# Mutating a nanobody against a flavin reductase

The target is a flavin reductase from a Bacteroidota bacterium.

Target sequence: MPMKSVKHFTGDDILALPKAYRRTLVNSLNGYKSLCLCGTMNVEGTPNLSLFNSVIHVGANPPLMGLLIRPDVVPRHTLTNMEATGAFTLNHVHEGIYHQAHQASARYPGDVSEFEAVGLSPEYSRLRAPYVGEARVKIGLVVQERHRILANQTLFVVGRVEEVFVPGDALRPDGFLDPERAGSLAGAALDGYYQGKRLARLSYAKPDHDIREIDTDADLPDLTFL

Starting nanobody, numbered sequentially along the chain: EVQLVESGGGLVQPGGSLRLSCAASGVTLSRYDVGWFRQAPGKGREFVATHLILSYGDRTNYADSVKGRFTISRDNAGNSVYLQMNSLRAEDTAVYYCLFLEIRVTIGGPPPKYWGQGTQVTVSS

Folding the sequences together gives this model.
């Protein structure tokens, strides 16, 4: 292996990089990131929308997801709205809306709704937070916990899943929500958008057992979701 | 037809108290989030208090300028919403409006919202 083809950075090297280069490098170190549009609203019903790529699975029971929020980057209305209503939505980004989703990250004046500015439609259900009408996967959450990361004052917001809308053809018989069938994109760094292509689903790994490819795509009519 | 009628406004000295009422007709109040907003001359309408009905526990919110002094409450059986205002200050002078925001049960467009006609509160010595 040619060692000369490997780029190596120490922590001190990274701190010494030009600001824009360091930001791009460090943001791309996660590889592919979950992309979601986060919907919130104020007490008057004014909707807000922000794009996040730091969405985290926290647990299945209770069903918890997490969101990393940089207070100096995220518009103040997102956090203020979460505190006021206790609710937010996470909406997967697909190929038909990723331009609008990207534009929603722009800094709009406080009296402008990002939904209007980028041409996306708010939809409302049980929670006091708008869904993105054009999204195929929609997740409604109630704020449970907020944690401050002392190293850089990042907020980790934990939400409990209270409502989910998914395309029926993307939800497999075993409960797997197939992101490829849903058209869910992945992000990279701050400006990369990718369609994922599944290599395989594999059987549960056990010591001294061979893994198998799972072929469970046989669809039976399942009316429990209608 | 939904109708909201505020009452209880008036002239009061600094440090005094008032209780605003918002009587609703044409609705079942338990299907609505409710709130109070106010508008001073030459200014935009500003949030005062809300009481949200949520499946995971009701939530009340107050503007920082009124916390500890104002209390929102509702009487679903009597179809009425109240705002108890204590320790009033000159800066509380405004027209106060109640707001009803319908709670959706199925996904859809923006929920209907309804405003009252307003009641004047004047805090002056």
């Amino acid at each position: 292996m040619p060692m000369k083809s490997v780029k190596h950075f120490t922590g001190d090297d990274i701190l010494a990089l030009p600001k824009a280069y360091r930001r791009t490098l460090v943001n791309s170190l996660n590889g592919y990131k979950s992309l979601c549009l986060c919907g919130t609203m104020n007490v008057e019903g004014t909707p807000n929308l922000s794009l996040f790529n730091s969405v985290i699975h926290v647990g299945a029971n209770p069903p918890l997801m997490g969101l990393l929020i940089r207070p100096d980057v995220v518009p103040r209305h997102t956090l203020t709205n979460m505190e006021a209503t206790g609710a937010f939505t996470l909406n997967h980004v697909h190929e038909g809306i990723y331009h609008q989703a990207h534009q929603a990250s722009a800094r709009y004046p406080g009296d402008v709704s990002e939904f209007e500015a980028v041409g996306l439609s708010p939809e409302y259900s049980r929670l006091r937070a708008p869904y993105v009408g054009e999204a195929r996967v929609k997740i409604g959450l109630v704020v449970q916990e907020r944690h401050r990361i002392l190293a850089n004052q990042t907020l980790f917001v934990v939400g409990r899943v209270e409502e989910v809308f998914v395309p029926g053809d993307a939800l497999r018989p075993d409960g797997f929500l197939d992101p490829e069938r849903a058209g869910s994109l992945a992000g990279a760094a701050l400006d990369g958008y990718y369609q994922g292509k599944r290599l395989a689903r594999l059987s549960y790994a056990k010591p001294d057992h061979d893994i198998r490819e799972i072929d469970t795509d046989a669809d039976l009519p399942d009316l429990t979701f209608l | 037809e939904v109708q909201l009628v505020e009452s209880g406004g008036g002239l009061v000295q600094p440090g005094g108290s008032l209780r605003l009422s918002c009587a609703a007709s044409g609705v079942t109040l338990s299907r609505y989030d409710v709130g109070w907003f106010r508008q001073a001359p030459g200014k935009g309408r500003e949030f005062v208090a809300t009481h949200l009905i949520l499946s995971y526990g009701d939530r009340t919110n107050y503007a920082d300028s009124v916390k500890g002094r104002f209390t929102i409450s509702r009487d679903n059986a009597g179809n009425s919403v109240y705002l108890q205002m204590n320790s009033l200050r000159a800066e509380d002078t405004a027209v106060y409006y109640c707001l009803f925001l319908e709670i959706r049960v199925t996904i859809g467009g923006p929920p209907p919202k309804y405003w009252g006609q307003g009641t004047q509160v004047t805090v002056s010595s």

All structures and changes in binding here come from computation, not from measurement.

## Gly109 to Ser

Q: Does mutating the nanobody's Gly109 to Ser help or hurt?

A: It hurts predicted binding badly. Gly109, in CDR3, only grazes target Tyr124, yet with serine the model cannot place the nanobody reliably. That faint contact doesn't explain the loss, though the loop may need glycine's flexibility. The starting design remains the reference, the best design so far.

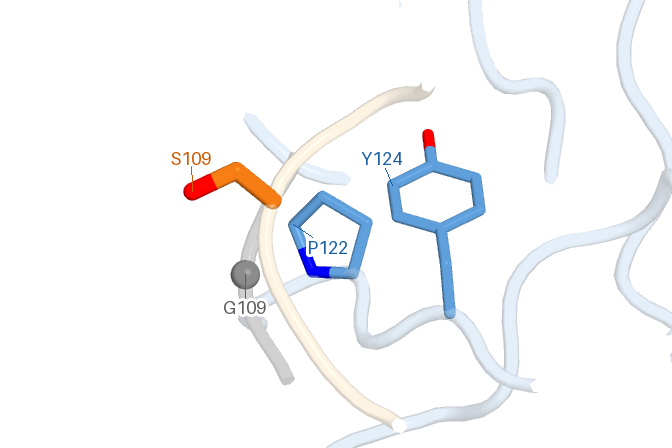
Gly109 to Ser near target Pro122 and Tyr124, with the old side chain in gray, the new one in orange and target residues in blue. Each close-up shows one of several predicted models, with close polar atoms joined by dashes; the description keeps to bonds found in a majority of the models.

## Leu101 to Lys and Ile107 to Leu

Q: With Leu101 to Lys and Ile107 to Leu, is the mutant a tighter or a looser binder than the reference?

A: Far looser, by prediction. In the reference CDR3, Leu101 lies against target Arg128 and hydrogen-bonds to it through the backbone, while Ile107 nestles among target Glu123, Ser125, Tyr131 and Phe165. The mutant has no dependable binding geometry. Lysine may repel Arg128, or leucine may fit poorly, but the effects can't be separated.

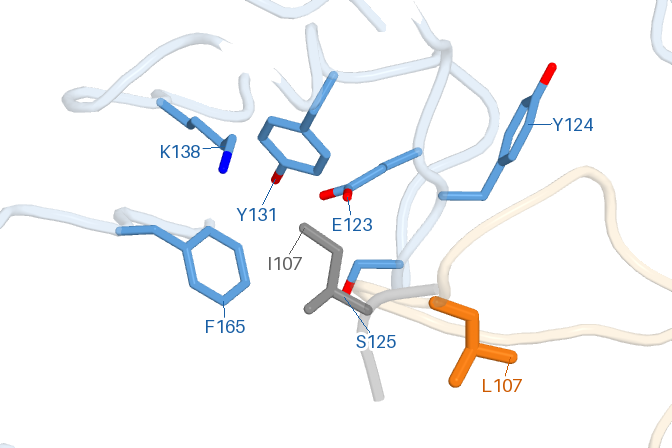
Ile107 to Leu, overlaid on the reference pose, near target Glu123, Ser125, Tyr131 and Phe165.

## Leu52 to Phe

Q: Briefly, what does Leu52 to Phe do to binding?

A: It improves predicted binding. Leu52 in CDR2 rests on target Thr85, and phenylalanine also reaches target Arg128, plausibly because aromatic rings pair well with arginine's flat, charged tip. Binder Leu54 and Ser55 gain contacts with target Glu162, and binder Phe47 meets target Ala84, although binder Asn61 loses its hydrogen bond there. This mutant becomes the reference.

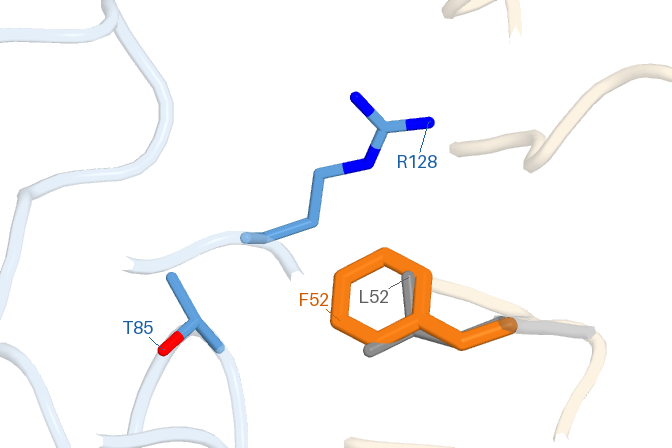
Leu52 to Phe beside target Thr85 and Arg128, with the old binder overlaid on the new pose.

## Gly108 to Val

Q: Suppose we change Gly108 to Val. Would that be an upgrade?

A: No, it is a large predicted downgrade. Gly108 in CDR3 forms a backbone-to-backbone hydrogen bond with target Tyr124, and with valine no convincing complex emerges. A branched side chain probably obstructs the loop shape needed for that close approach.

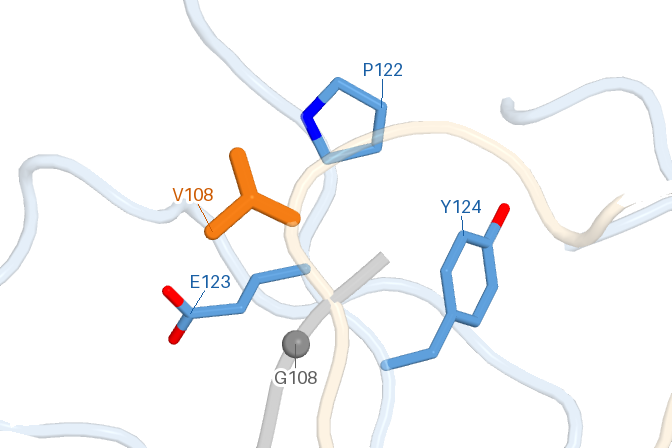
Gly108 to Val near target Pro122, Glu123 and Tyr124.

## Thr50 to Asp

Q: Should Thr50 to Asp go into an affinity-maturation round?

A: No, it is predicted to undermine binding severely. Thr50 in CDR2 just brushes target Ala84, and the aspartate mutant's placement is uncertain. One likely cost is putting a negative charge, which prefers water, beside a nonpolar surface.

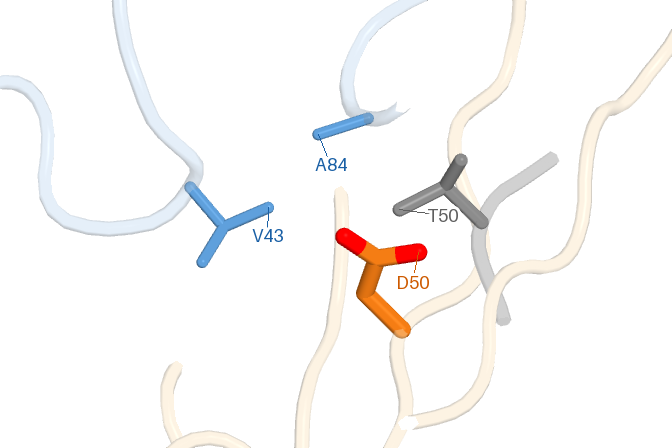
Thr50 to Asp near target Val43 and Ala84.

## Ile53 to Trp

Q: For binding to the target, is Ile53 to Trp an upgrade or a downgrade?

A: A downgrade, in the model. Ile53 in CDR2 hardly reaches target Arg126, and tryptophan finds no consistent partner. Meanwhile, binder Leu54 loses target Val142 and Glu162, and binder Ser55 loses its backbone hydrogen bond to Glu162. The bulky ring seems to disturb its neighbors while adding nothing itself.

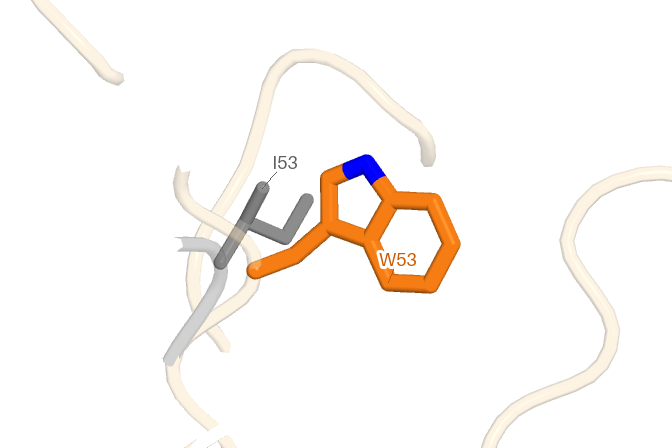
Ile53 to Trp, with the old binder overlaid on the new pose and no target residue close enough to draw.

## Leu54 to Tyr

Q: Does Leu54 to Tyr help or hurt?

A: It helps predicted binding. Leu54 in CDR2 touches target Val142 and Glu162. Tyrosine keeps Val142, trades Glu162 for target Ala87 and Leu127, and hydrogen-bonds to the backbone of target Thr85. A ring tipped with a hydroxyl appears well suited to this nonpolar patch with a polar edge.

Elsewhere, binder Asn61 regains its bond to target Ala84, binder Thr50 and Phe37 meet target Val43 and Glu44 respectively, and binder Asp64 no longer sits near the like charge of target Glu83. Tyr54 joins Phe52 in the reference.

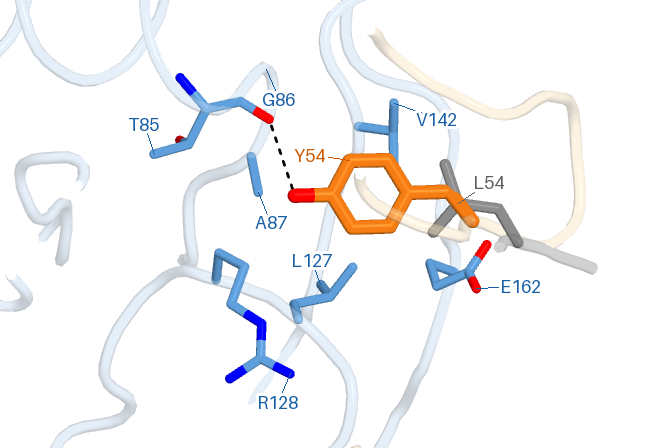
Leu54 to Tyr among target Thr85, Ala87, Leu127, Val142 and Glu162.

## Arg59 to Leu

Q: Relative to the reference, does the Arg59 to Leu mutant bind more tightly or more loosely?

A: Neither, as its predicted affinity is about the same. This CDR2 position exchanges contact with target Gly86 for neighboring Thr85, suggesting that its positive charge matters little. The reference keeps Arg59.

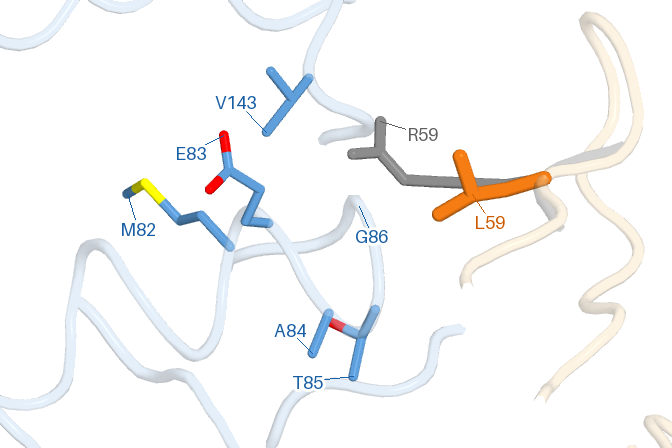
Arg59 to Leu near target Thr85, Gly86 and Val143.

## Asp33 to Asn and Ser55 to Pro

Q: In brief, how do Asp33 to Asn and Ser55 to Pro affect binding?

A: They greatly impair it, by prediction. Asp33 in CDR1 forms a salt bridge with target Arg128, which neutral asparagine scarcely touches. Ser55 in CDR2 hydrogen-bonds to target Glu162 through backbone and side chain, whereas proline, lacking both an amide hydrogen and a hydroxyl, merely rests there.

Binder Leu101 and Glu102 also lose their backbone bonds to Arg128, and binder Tyr56 its bond to target Val161. Either mutation could be responsible.

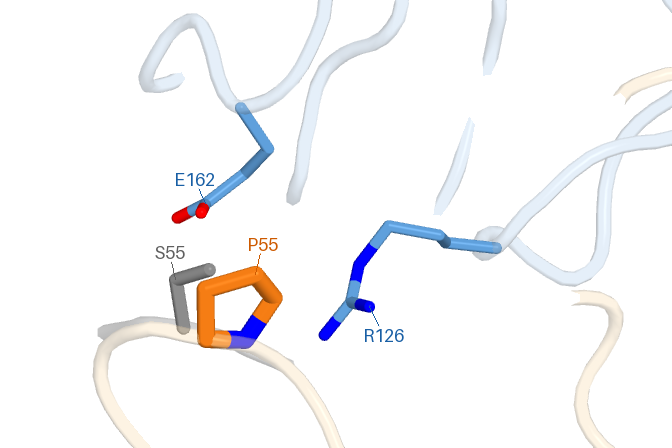
Ser55 to Pro near target Arg126 and Glu162.

## Arg104 to Gly

Q: Suppose we mutate Arg104 to Gly. Is that an upgrade for binding?

A: No, it is a computed downgrade. Arg104 in CDR3 lies along target Tyr124 and Ser125, while glycine only skims target Ser125 and Arg126. Losing the long side chain's packing is the likely cost.

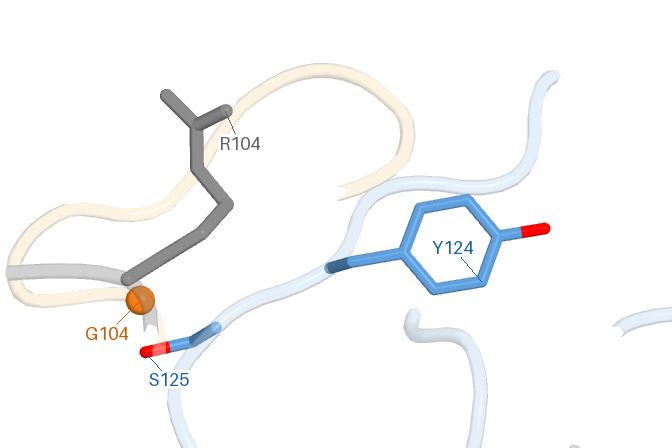
Arg104 to Gly beside target Tyr124 and Ser125.

## Tyr54 to Glu

Q: Does Tyr54 to Glu belong in an affinity-maturation round?

A: No, it is expected to weaken binding sharply. Glutamate still touches target Val142 but gives up Ala87, Leu127 and the hydrogen bond to Thr85. A charge probably suits this patch much less than leucine or tyrosine does, especially with target Glu162 nearby.

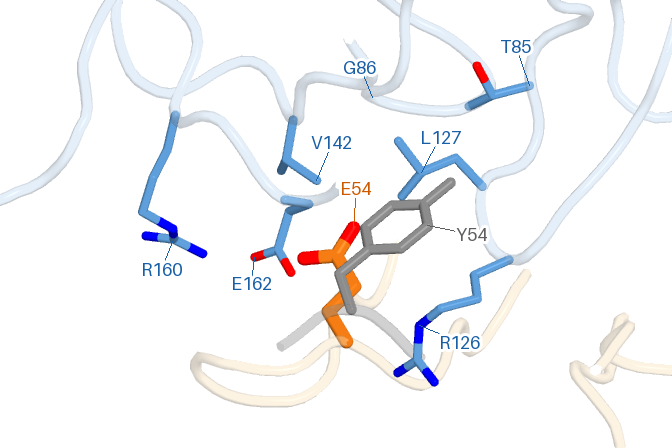
Tyr54 to Glu among target Thr85, Leu127, Val142 and Glu162.

## Pro110 to Ser

Q: Is the Pro110 to Ser mutant an upgrade or a downgrade?

A: A steep downgrade in predicted binding. Pro110 in CDR3 sits against target Tyr124, and with serine the model settles on no trustworthy arrangement. Proline packs well on aromatic rings and stiffens loops, and either role may matter here.

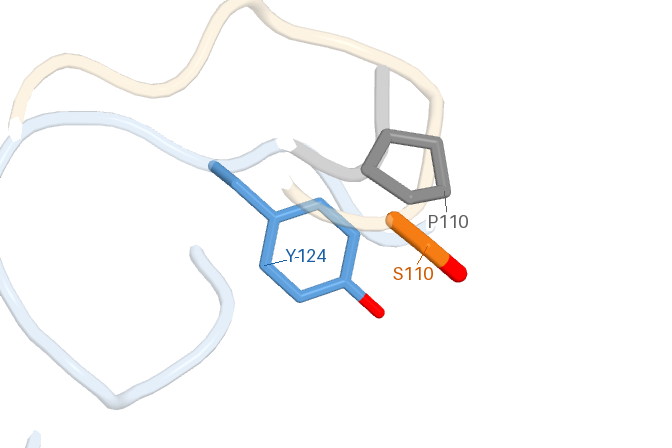
Pro110 to Ser, overlaid on the reference pose, beside target Tyr124.

## Phe52 to His

Q: Does Phe52 to His help or hurt?

A: It hurts, the model predicts. Both rings touch target Thr85 and Arg128, so the contacts don't explain the difference. The smaller, more polar histidine may be a poorer partner for arginine.

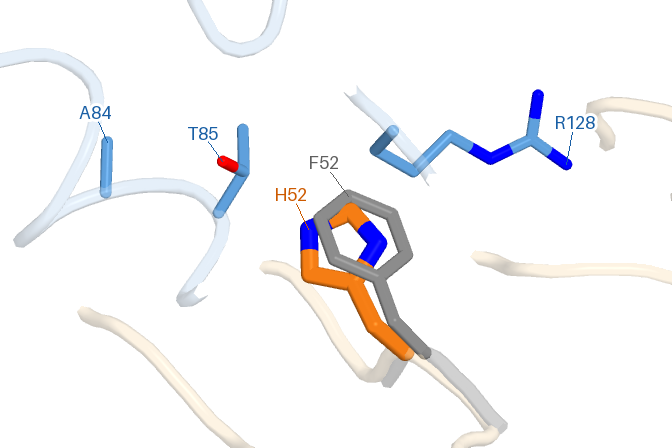
Phe52 to His near target Ala84, Thr85 and Arg128.

## Arg104 to Trp

Q: Does Arg104 to Trp make a tighter or a looser binder than the reference?

A: A much looser one, by prediction. Arginine leans on target Tyr124 and Ser125, but the tryptophan mutant cannot be positioned with confidence. Together with the glycine result, this suggests that the site prefers a long, flexible side chain to sheer bulk.

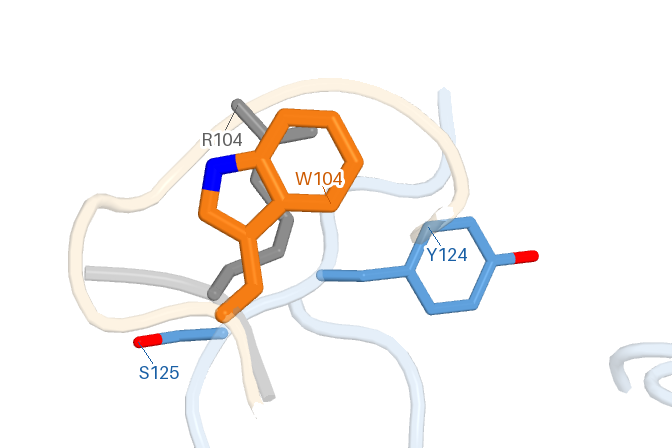
Arg104 to Trp beside target Tyr124 and Ser125.

## Ile107 to Arg and Gly109 to Pro

Q: Briefly, what do Ile107 to Arg and Gly109 to Pro mean for binding?

A: They severely impair modelled binding. Ile107 normally fits against target Glu123, Ser125, Tyr131 and Phe165, with Gly109 grazing target Tyr124. The mutant yields no reliable complex. Arginine brings charge to a partly aromatic site and proline restricts the backbone, so both are suspects.

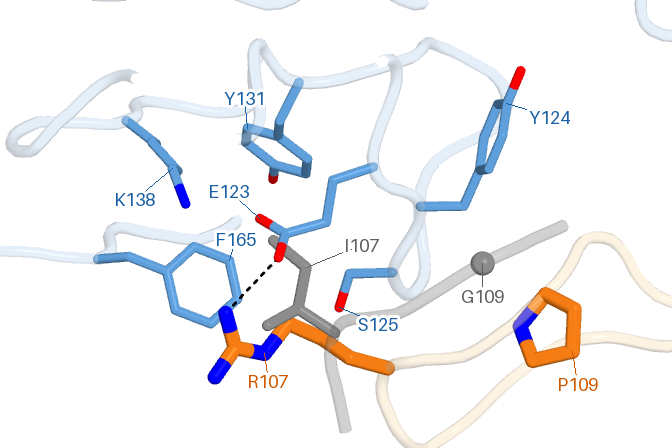
Ile107 to Arg and Gly109 to Pro near target Glu123, Tyr124, Tyr131, Lys138 and Phe165.

## Ser55 to Thr and Thr106 to Gly

Q: Suppose we combine Ser55 to Thr with Thr106 to Gly. Would that be an upgrade?

A: Yes, a predicted upgrade. Thr55 keeps serine's hydrogen bonds to target Glu162 and adds packing, presumably through its extra methyl group. In CDR3, Thr106 only brushes target Tyr124, whereas Gly106 makes a backbone hydrogen bond to target Ser125, perhaps because the loop bends more freely. Neither can be credited alone, and both enter the reference.

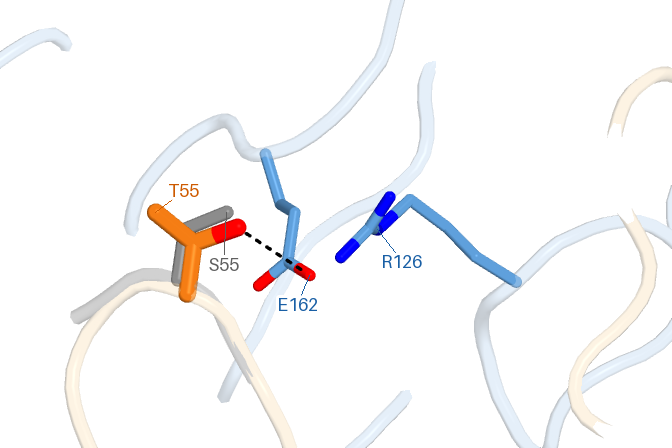
Ser55 to Thr near target Arg126 and Glu162.

## Gly109 to Pro and Lys113 to Arg

Q: Should Gly109 to Pro and Lys113 to Arg go into affinity maturation?

A: No, together they are predicted to weaken binding. In CDR3, Lys113 hydrogen-bonds to the backbone of target Glu44, while arginine rests on Glu44 and bonds to the backbone of target Val43. Pro109, like glycine, hardly touches target Tyr124, but binder Pro111 loses its contact there. The loop may be shifting, though the cause isn't isolated. Neither mutation is kept.

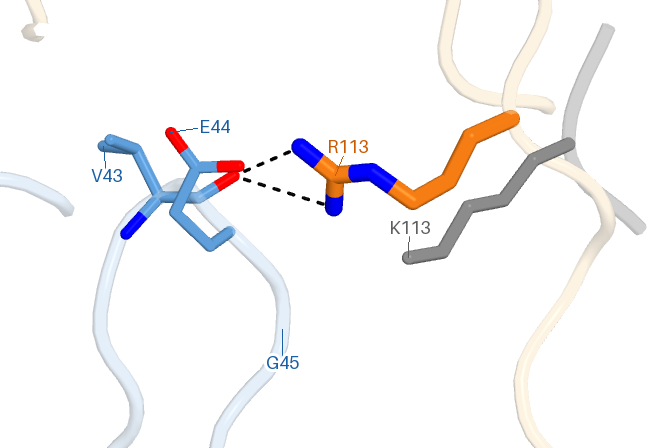
Lys113 to Arg near target Val43, Glu44 and Gly45.

## What this target wants

The best design carries Leu52 to Phe, Leu54 to Tyr, Ser55 to Thr and Thr106 to Gly. Its interface is modelled confidently, and it is predicted to bind far better than the start.

Final sequence: EVQLVESGGGLVQPGGSLRLSCAASGVTLSRYDVGWFRQAPGKGREFVATHFIYTYGDRTNYADSVKGRFTISRDNAGNSVYLQMNSLRAEDTAVYYCLFLEIRVGIGGPPPKYWGQGTQVTVSS

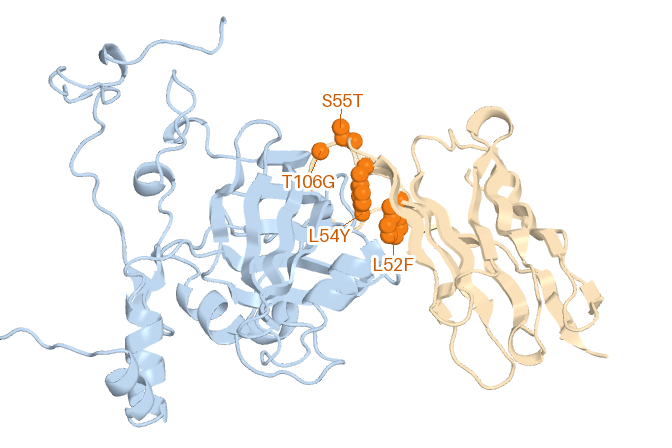
The final complex, with the target in pale blue, the binder in pale orange and the mutated side chains as orange spheres.

In CDR2, the predictions favor phenylalanine at 52 against target Thr85 and Arg128, and tyrosine at 54 against target Ala87, Leu127 and Val142. Position 55 appears to suit a small hydroxyl-bearing residue that hydrogen-bonds to target Glu162, while 59 tolerates leucine.

In CDR3, they favor preserving the loop along target Glu123 to Ser125, with arginine at 104, glycines at 108 and 109, and proline at 110. Gly106 and the hydrophobic Ile107 also look useful, as do Asp33 and Leu101 beside target Arg128, although these are only tested in paired mutations.

The predictions argue against negative charge at binder positions 50 and 54, tryptophan at 53 and 104, histidine at 52, and replacing the glycines and proline at 108 to 110 beside target Tyr124.